# Fitting a nanobody to a Listeria booriae DUF2187 protein

How does a binder grip a site made of a largely polar loop and an exposed strand? In the DUF2187 domain-containing protein of Listeria booriae, backbone groups and asparagines offer hydrogen bonds, but water competes for them, and charged side chains lie close to the nonpolar patches. All structures and binding effects here are computed predictions, not laboratory measurements.

Target sequence: MSNTIRNLNMMELNNNKRDNPKQKGKIDTKVVWERDGKKYEGHIEKFYERSALIAIDENIQRQHKAPAKTVVSFKNYAVVKQSS

Starting nanobody: QVKLQESGGGLVQPGESLTLSCAVSVRPDRDYTIGWYRQAPGKQREMVASISKYGITDYLDSVKGRFTVSRDNTKNTVKLQMNSLKPEDTAIYYCNARVLEDGTLTLYWGQGTQVTVSS

This is the structural model for those sequences.
Amino acid sequence: MSNTIRNLNMMELNNNKRDNPKQKGKIDTKVVWERDGKKYEGHIEKFYERSALIAIDENIQRQHKAPAKTVVSFKNYAVVKQSS
Amino acid sequence: QVKLQESGGGLVQPGESLTLSCAVSVRPDRDYTIGWYRQAPGKQREMVASISKYGITDYLDSVKGRFTVSRDNTKNTVKLQMNSLKPEDTAIYYCNARVLEDGTLTLYWGQGTQVTVSS
Repeated sequence: MSNTIRNLNMMELNNNKRDNPKQKGKIDTKVVWERDGKKYEGHIEKFYERSALIAIDENIQRQHKAPAKTVVSFKNYAVVKQSS
Repeated sequence: QVKLQESGGGLVQPGESLTLSCAVSVRPDRDYTIGWYRQAPGKQREMVASISKYGITDYLDSVKGRFTVSRDNTKNTVKLQMNSLKPEDTAIYYCNARVLEDGTLTLYWGQGTQVTVSS
């Protein structure tokens, strides 16, 4: 299991929903999201108008028997950032 | 602003106990999780224990029953009680904060504190 998302409350992603969600991150940016009680991580491959195509990390694909790629709305994923 | 400061590391014999402390400040209106990670020489950093803002804990399987993470909001500290220490627990232990704000998950790290269990 990925250490980044372990024991993380992902409900906060939805608390900041907007009527017109903004694009977050850029190509190759690491992102995390939760879907159906399962936690995912991957990186952005492509942007659509209100969503991004995400390449799911290989270990997460095996863990959840997930496809290699999925589409996630901008409001439903978080960009991962390191700080000091 | 997020500030992290670890303390409590040291040299101990197998079977002994140590308590690590992390002085941590996170804005109370932010969703966050505080974790303890460790890294032994030549190994990848691994999560050992974590505690959410709401007190939900998680543990690495190999430390369950020996380690306990707890939080004292009145002192802004997160503690890791390490009992029945083994040589394989030798590592630098890091406090970490994972803070979710406005679609960004920001990871903050402390400097680390050394724990050495003599063989």

Numbering is sequential along each chain, not by an antibody scheme. The binder's CDR1 and CDR2 loops face the target's N-terminal region, while CDR3 pairs with target residues Val79 to Ser83. Each variant is built on the running best, initially the starting nanobody, and compared with it.

## 1. R98L

Will R98L let the binder engage the target more strongly?

Prediction: No, far less strongly. Binder Arg98, in CDR3, hydrogen-bonds to the backbone of target Asn3, Thr4 and Arg6. Leucine puts a branched, nonpolar group beside this polar stretch, where it may fit poorly. The variant has no reliable modelled placement, so the cause is uncertain.

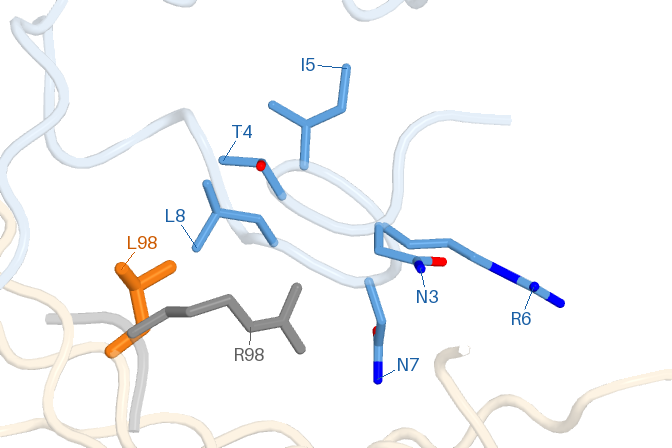
R98L laid onto the earlier design's pose near target Asn3, Thr4 and Arg6, with the old side chain gray, the new one orange and target residues blue. Here and below, any dashes link polar atoms that lie close in one sampled model; only those that persist from model to model count as bonds in the text.

## 2. L107S

Up, down or flat: how does L107S affect binding?

Prediction: Down, sharply. Binder Leu107 rests against target Val80 and Gln82 while its backbone pairs with Lys81 and Ser83. No dependable complex emerges with serine, which probably lacks the nonpolar surface to support this pairing.

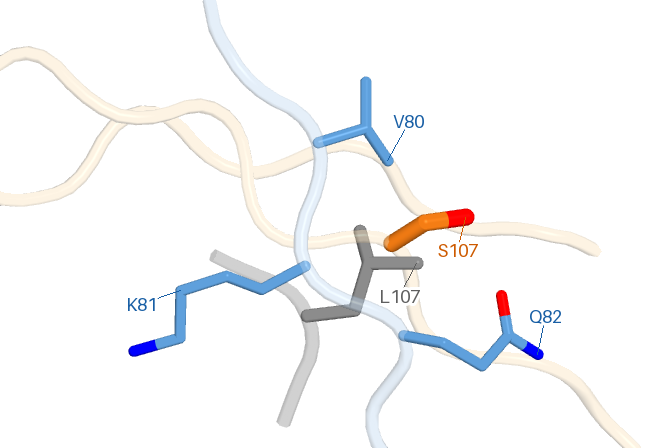
L107S beside target Val80, Lys81 and Gln82.

## 3. R98A

Is R98A an improvement or a regression in binding?

Prediction: Neither; it performs on par. Alanine gives up arginine's hydrogen bonds and only grazes target Thr4 and Leu8. Binder Asp31 and Thr33 also lose their bonds to target Asn9 and Asn7. Arginine's bonds thus seem dispensable in this design, suggesting that leucine's trouble lies in its shape. The starting nanobody remains the running best.

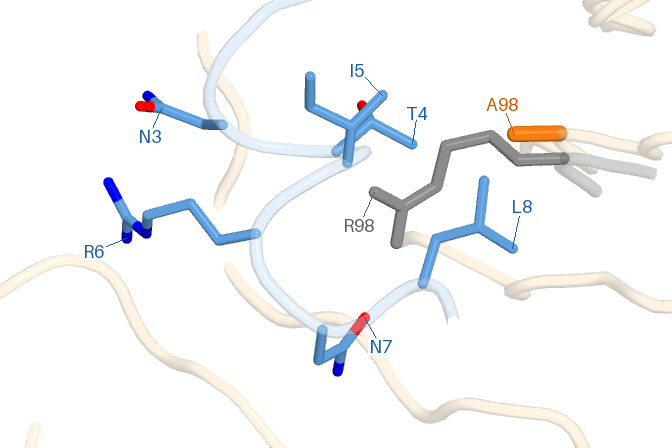
R98A beside target residues Asn3 to Leu8.

## 4. L105K

Is L105K harmful or helpful to the complex?

Prediction: Very harmful. Binder Leu105, in CDR3, nestles against target Leu8 and Val80, and its backbone pairs with Val79 and Lys81. Lysine would bring a charge into this nonpolar spot, presumably at a high cost in lost hydration. The model cannot place the variant with confidence.

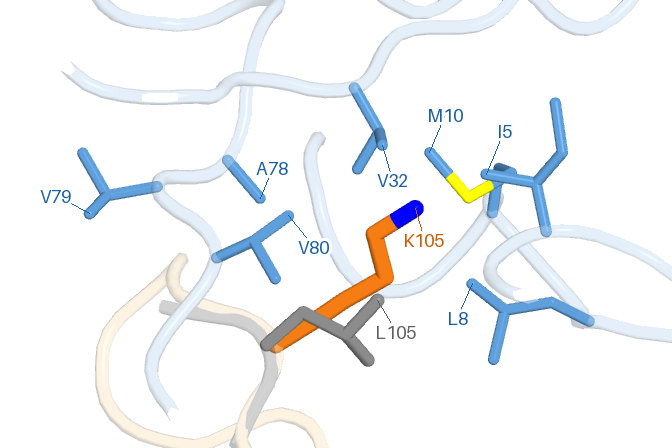
L105K laid onto the earlier design's pose near target Leu8, Met10 and Val80.

## 5. D31R

What is the likely effect of D31R?

Prediction: Likely a loss in binding. Binder Asp31, in CDR1, hydrogen-bonds to target Asn9 but sits near the similarly charged Glu12. Arginine forms a salt bridge with Glu12 and drops the Asn9 contacts. An exposed charge pair may be too little to repay that loss and the confinement of a long side chain.

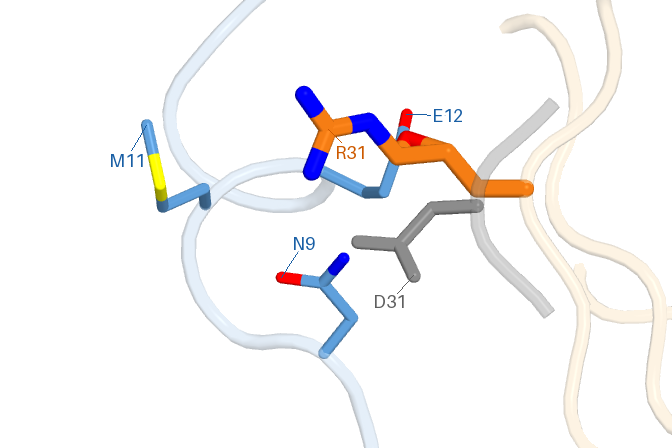
D31R beside target Asn9, Met11 and Glu12.

## 6. S52N

In which direction does S52N shift predicted affinity?

Prediction: Upward. Both serine and asparagine at this CDR2 position only brush target Asn7, so local contacts do not explain the gain. It may be indirect: binder Asp31 gains hydrogen bonds to the backbone of target Met11 and Glu12, and binder Arg98 settles against target Thr4. S52N is carried forward.

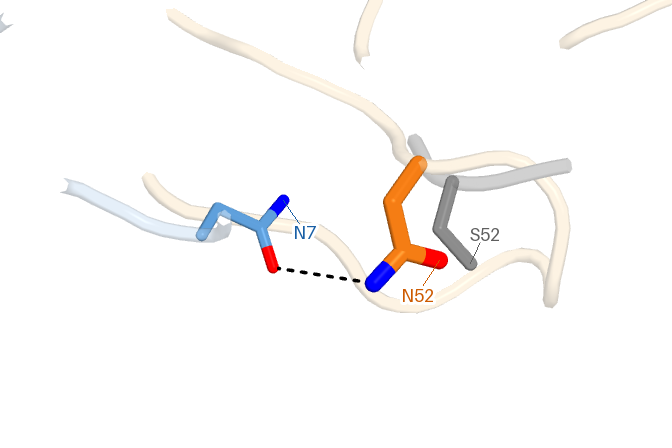
S52N beside target Asn7.

## 7. D31N

Will D31N give the binder a stronger hold?

Prediction: No, about the same. Asparagine removes the negative charge near target Glu12 and trades bonds to the backbone of Met11 and Glu12 for bonding to that of Asn9. These effects may cancel. The substitution is not kept.

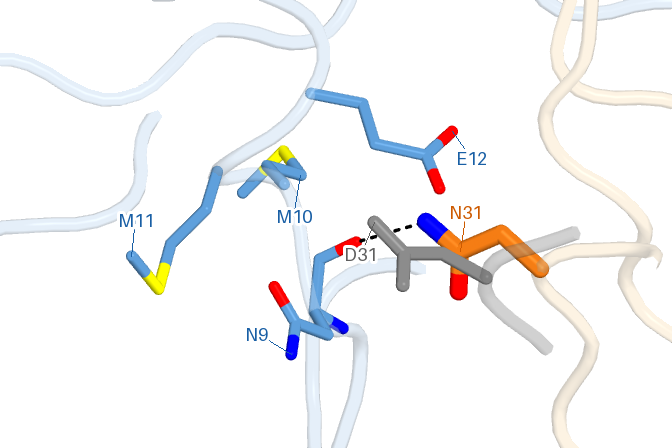
D31N beside target residues Asn9 to Glu12.

## 8. T104D

Does T104D send binding up or down, or leave it flat?

Prediction: Far down. Binder Thr104 lies against target Lys81, within the paired stretch of CDR3. Aspartate might attract that lysine, yet no trustworthy arrangement results. One possible reason is that β-branched threonine suits an extended strand much better than aspartate does.

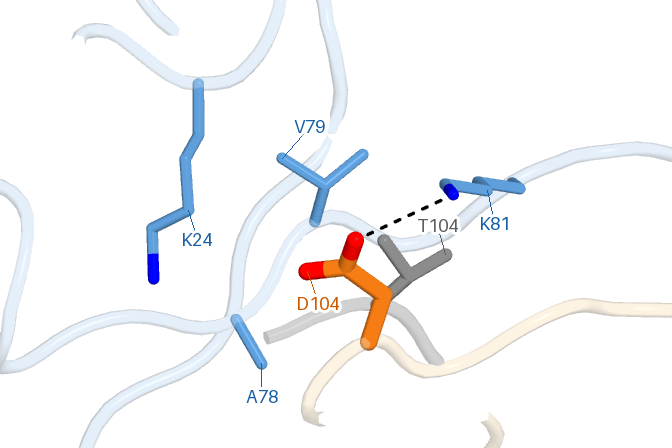
T104D beside target Lys24, Val79 and Lys81.

## 9. T33R

Does T33R improve on the running best or regress?

Prediction: A large regression. Arginine keeps this CDR1 position's hydrogen bond to the backbone of target Asn7 and adds packing there. However, binder Asp31 loses its bonds to target Met11 and Glu12, and binder Tyr54 leaves target Asn9. The extra bulk may displace its neighbours.

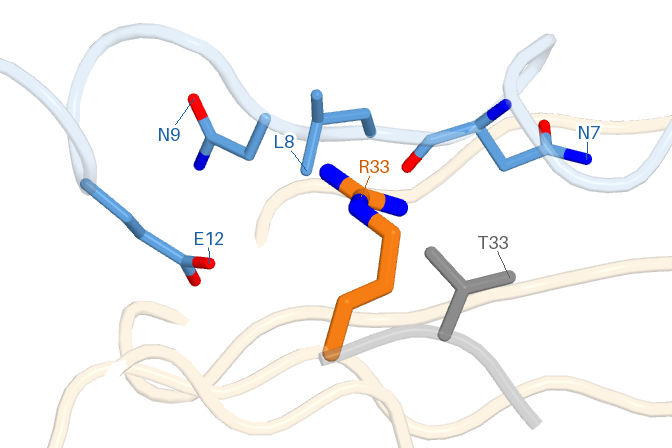
T33R beside target Asn7, Asn9 and Glu12.

## 10. T57S

Does T57S help or harm the complex?

Prediction: Neither; roughly neutral. This CDR2 position hardly reaches target Asn7 with either side chain. Binder Asp31 and Tyr54 lose the same contacts as with T33R, so those losses alone cannot explain that variant's fall. T57S is not kept.

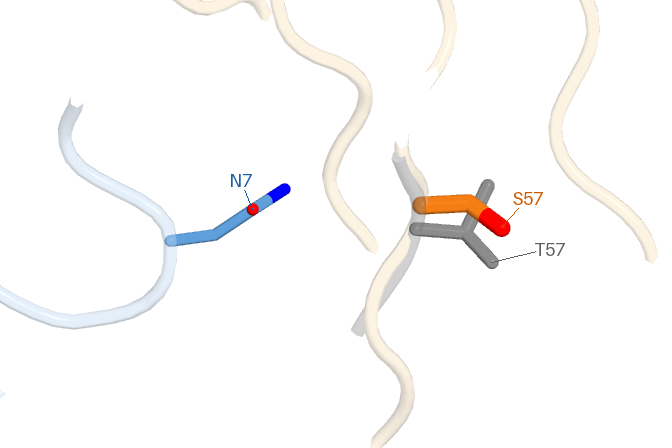
T57S beside target Asn7.

## 11. S50L/L105Y

What is S50L/L105Y likely to do?

Prediction: Likely a large loss in binding. Binder Ser50, in CDR2, hydrogen-bonds to target Asn7, which a leucine side chain cannot do. Tyrosine may also crowd the space that binder Leu105 fills against target Leu8 and Val80. No convincing complex is found, and either substitution or both could be responsible.

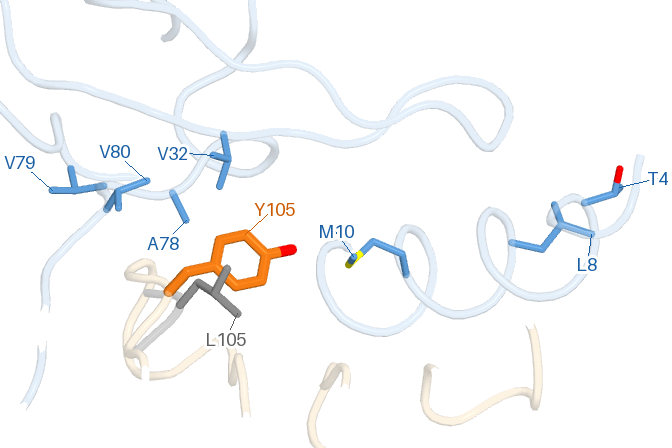
L105Y beside target Leu8, Met10 and Val80.

## 12. G103R

Which way does G103R move predicted affinity?

Prediction: Upward. Binder Gly103, in CDR3, offers only backbone pairing with target Val79. Arginine keeps this, lies against target Leu13, Lys24, Phe74 and Lys75, and hydrogen-bonds to the backbone of Lys22 and Phe74. Its long stem and hydrogen-donating tip apparently suit the site despite the nearby lysines.

Target Lys24 also gains a salt bridge with binder Asp102 and hydrogen bonds with Asp102 and Thr104, while binder Met47 and Arg98 lose contacts with target Asn3. G103R joins S52N in the running best.

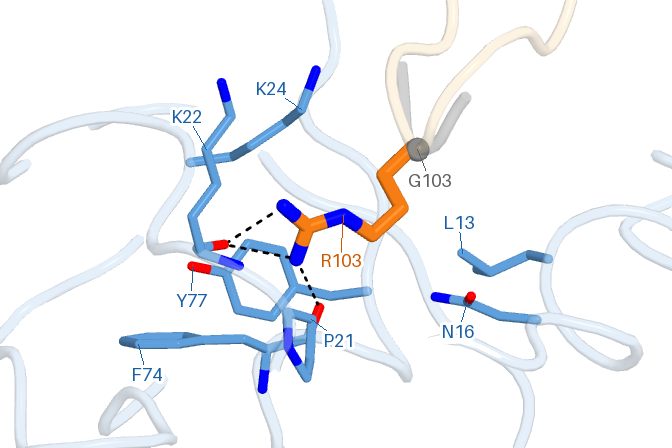
G103R beside target Leu13, Lys22, Lys24 and Phe74.

## 13. R98S

Will R98S make the binder engage more strongly?

Prediction: No, less strongly. Binder Arg98 here bonds to the backbone of target Thr4 and Arg6 and leans on Thr4 and Leu8; serine makes no lasting contact. Binder Asp31, Tyr54 and Leu100 also lose contacts. The contrast with the tolerated alanine could reflect either serine itself or the changed background.

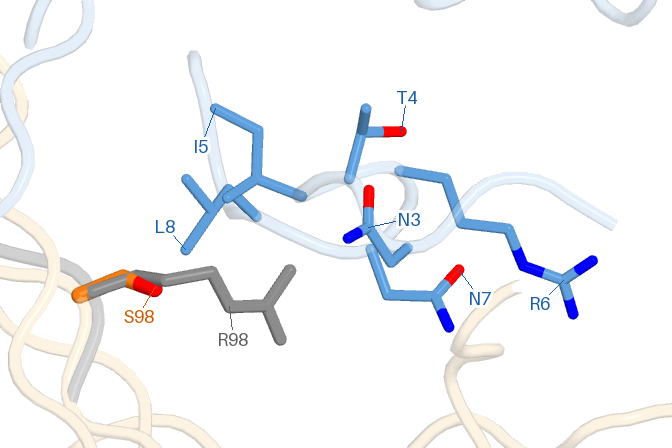
R98S beside target Thr4, Arg6 and Leu8.

## 14. L107M

Up, down or flat: where does L107M take binding?

Prediction: Down, steeply. Methionine is also nonpolar, yet the variant finds no reliable placement. Together with L107S, this suggests that leucine's branched shape matters against target Val80 and Gln82.

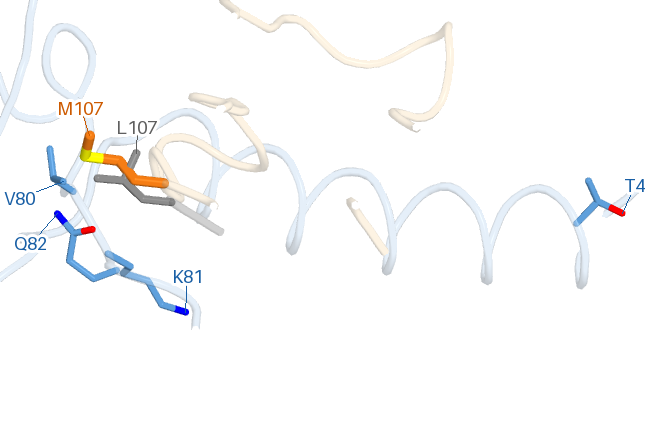
L107M beside target Thr4, Val80 and Gln82.

## 15. D31N/Y59Q

Is D31N/Y59Q an improvement or a regression?

Prediction: An improvement. Binder Asn31 hydrogen-bonds to target Glu12 and the backbone of Asn9, replacing aspartate's bonds to the backbone of Met11 and Glu12. A neutral amide plausibly suits an acidic neighbour. In CDR2, binder Gln59 keeps the bond that tyrosine's backbone makes to target Arg6.

D31N alone is neutral in an earlier background and Y59Q is never tried alone, so neither can take sole credit. Both are carried forward.

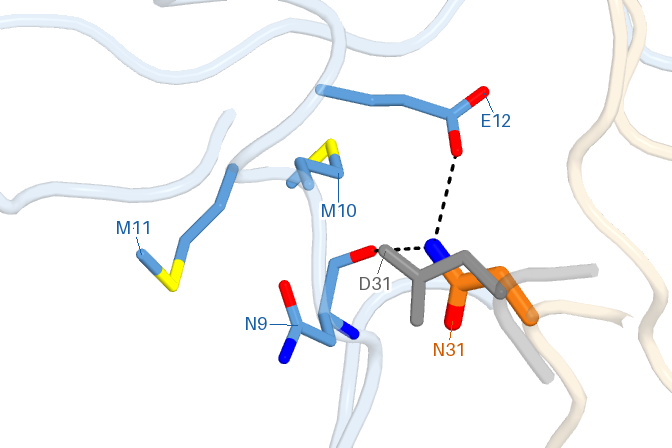
D31N beside target Asn9, Met11 and Glu12.

## 16. N52Q/I56S

Is N52Q/I56S harmful or helpful?

Prediction: Neither; roughly neutral. Binder Asn52 now hydrogen-bonds to target Asn7, and glutamine does likewise, adding packing there as binder Thr33 loses it. Binder position 56, also in CDR2, reaches target Asn7 through its backbone, which serine preserves. The pair is not kept.

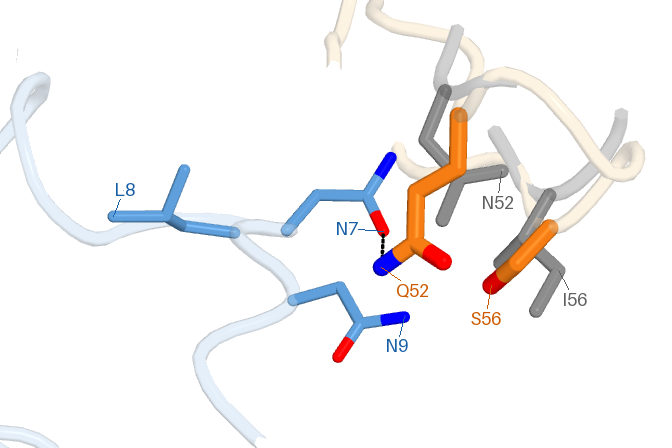
N52Q/I56S beside target Asn7, Leu8 and Asn9.

## 17. I56S/L100M

What is the likely effect of I56S/L100M?

Prediction: Likely no real change. The backbone of binder Ser56 again bonds to target Asn7. In CDR3, binder Met100 retains leucine's contacts with target Met10 and Glu12 and extends to Ala78, with no evident net benefit. The running best stands.

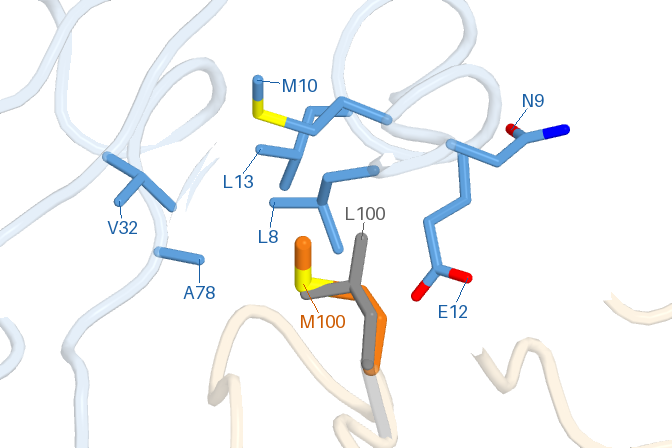
L100M beside target Met10, Glu12 and Ala78.

## The overall best

The best design carries D31N/S52N/Y59Q/G103R. It is predicted to bind far better than the starting nanobody, and its interface is modelled with confidence.

Final sequence: QVKLQESGGGLVQPGESLTLSCAVSVRPDRNYTIGWYRQAPGKQREMVASINKYGITDQLDSVKGRFTVSRDNTKNTVKLQMNSLKPEDTAIYYCNARVLEDRTLTLYWGQGTQVTVSS

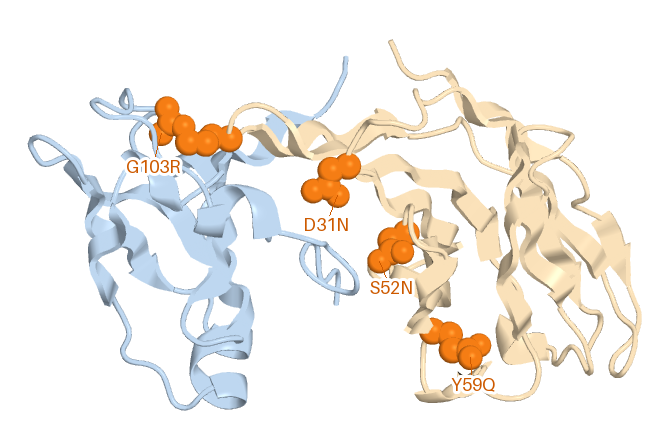
The final complex, with the target pale blue, the binder pale orange and the side chains of D31N/S52N/Y59Q/G103R as orange spheres.

## What this target wants from a binder

The predictions favor a CDR3 that pairs its backbone with target Val79, Lys81 and Ser83, with leucines at binder positions 105 and 107 covering target Val80. They favor threonine at binder position 104 and arginine at 103, reaching the backbone of target Lys22 and Phe74.

Along the N-terminal loop, they favor compact polar side chains: binder Thr33, Ser50 and Asn52 around target Asn7, and binder Asn31, introduced together with Gln59, near target Glu12. Binder Asp58 forms a salt bridge with target Arg6, though its contribution is untested. Arginine is the safest choice at binder position 98, while 56, 57 and 100 appear tolerant of the changes tried.

The predictions argue against arginine at binder positions 31 and 33, leucine or serine at 98, aspartate at 104 and lysine at 105. At position 107, even a change as mild as methionine is best avoided.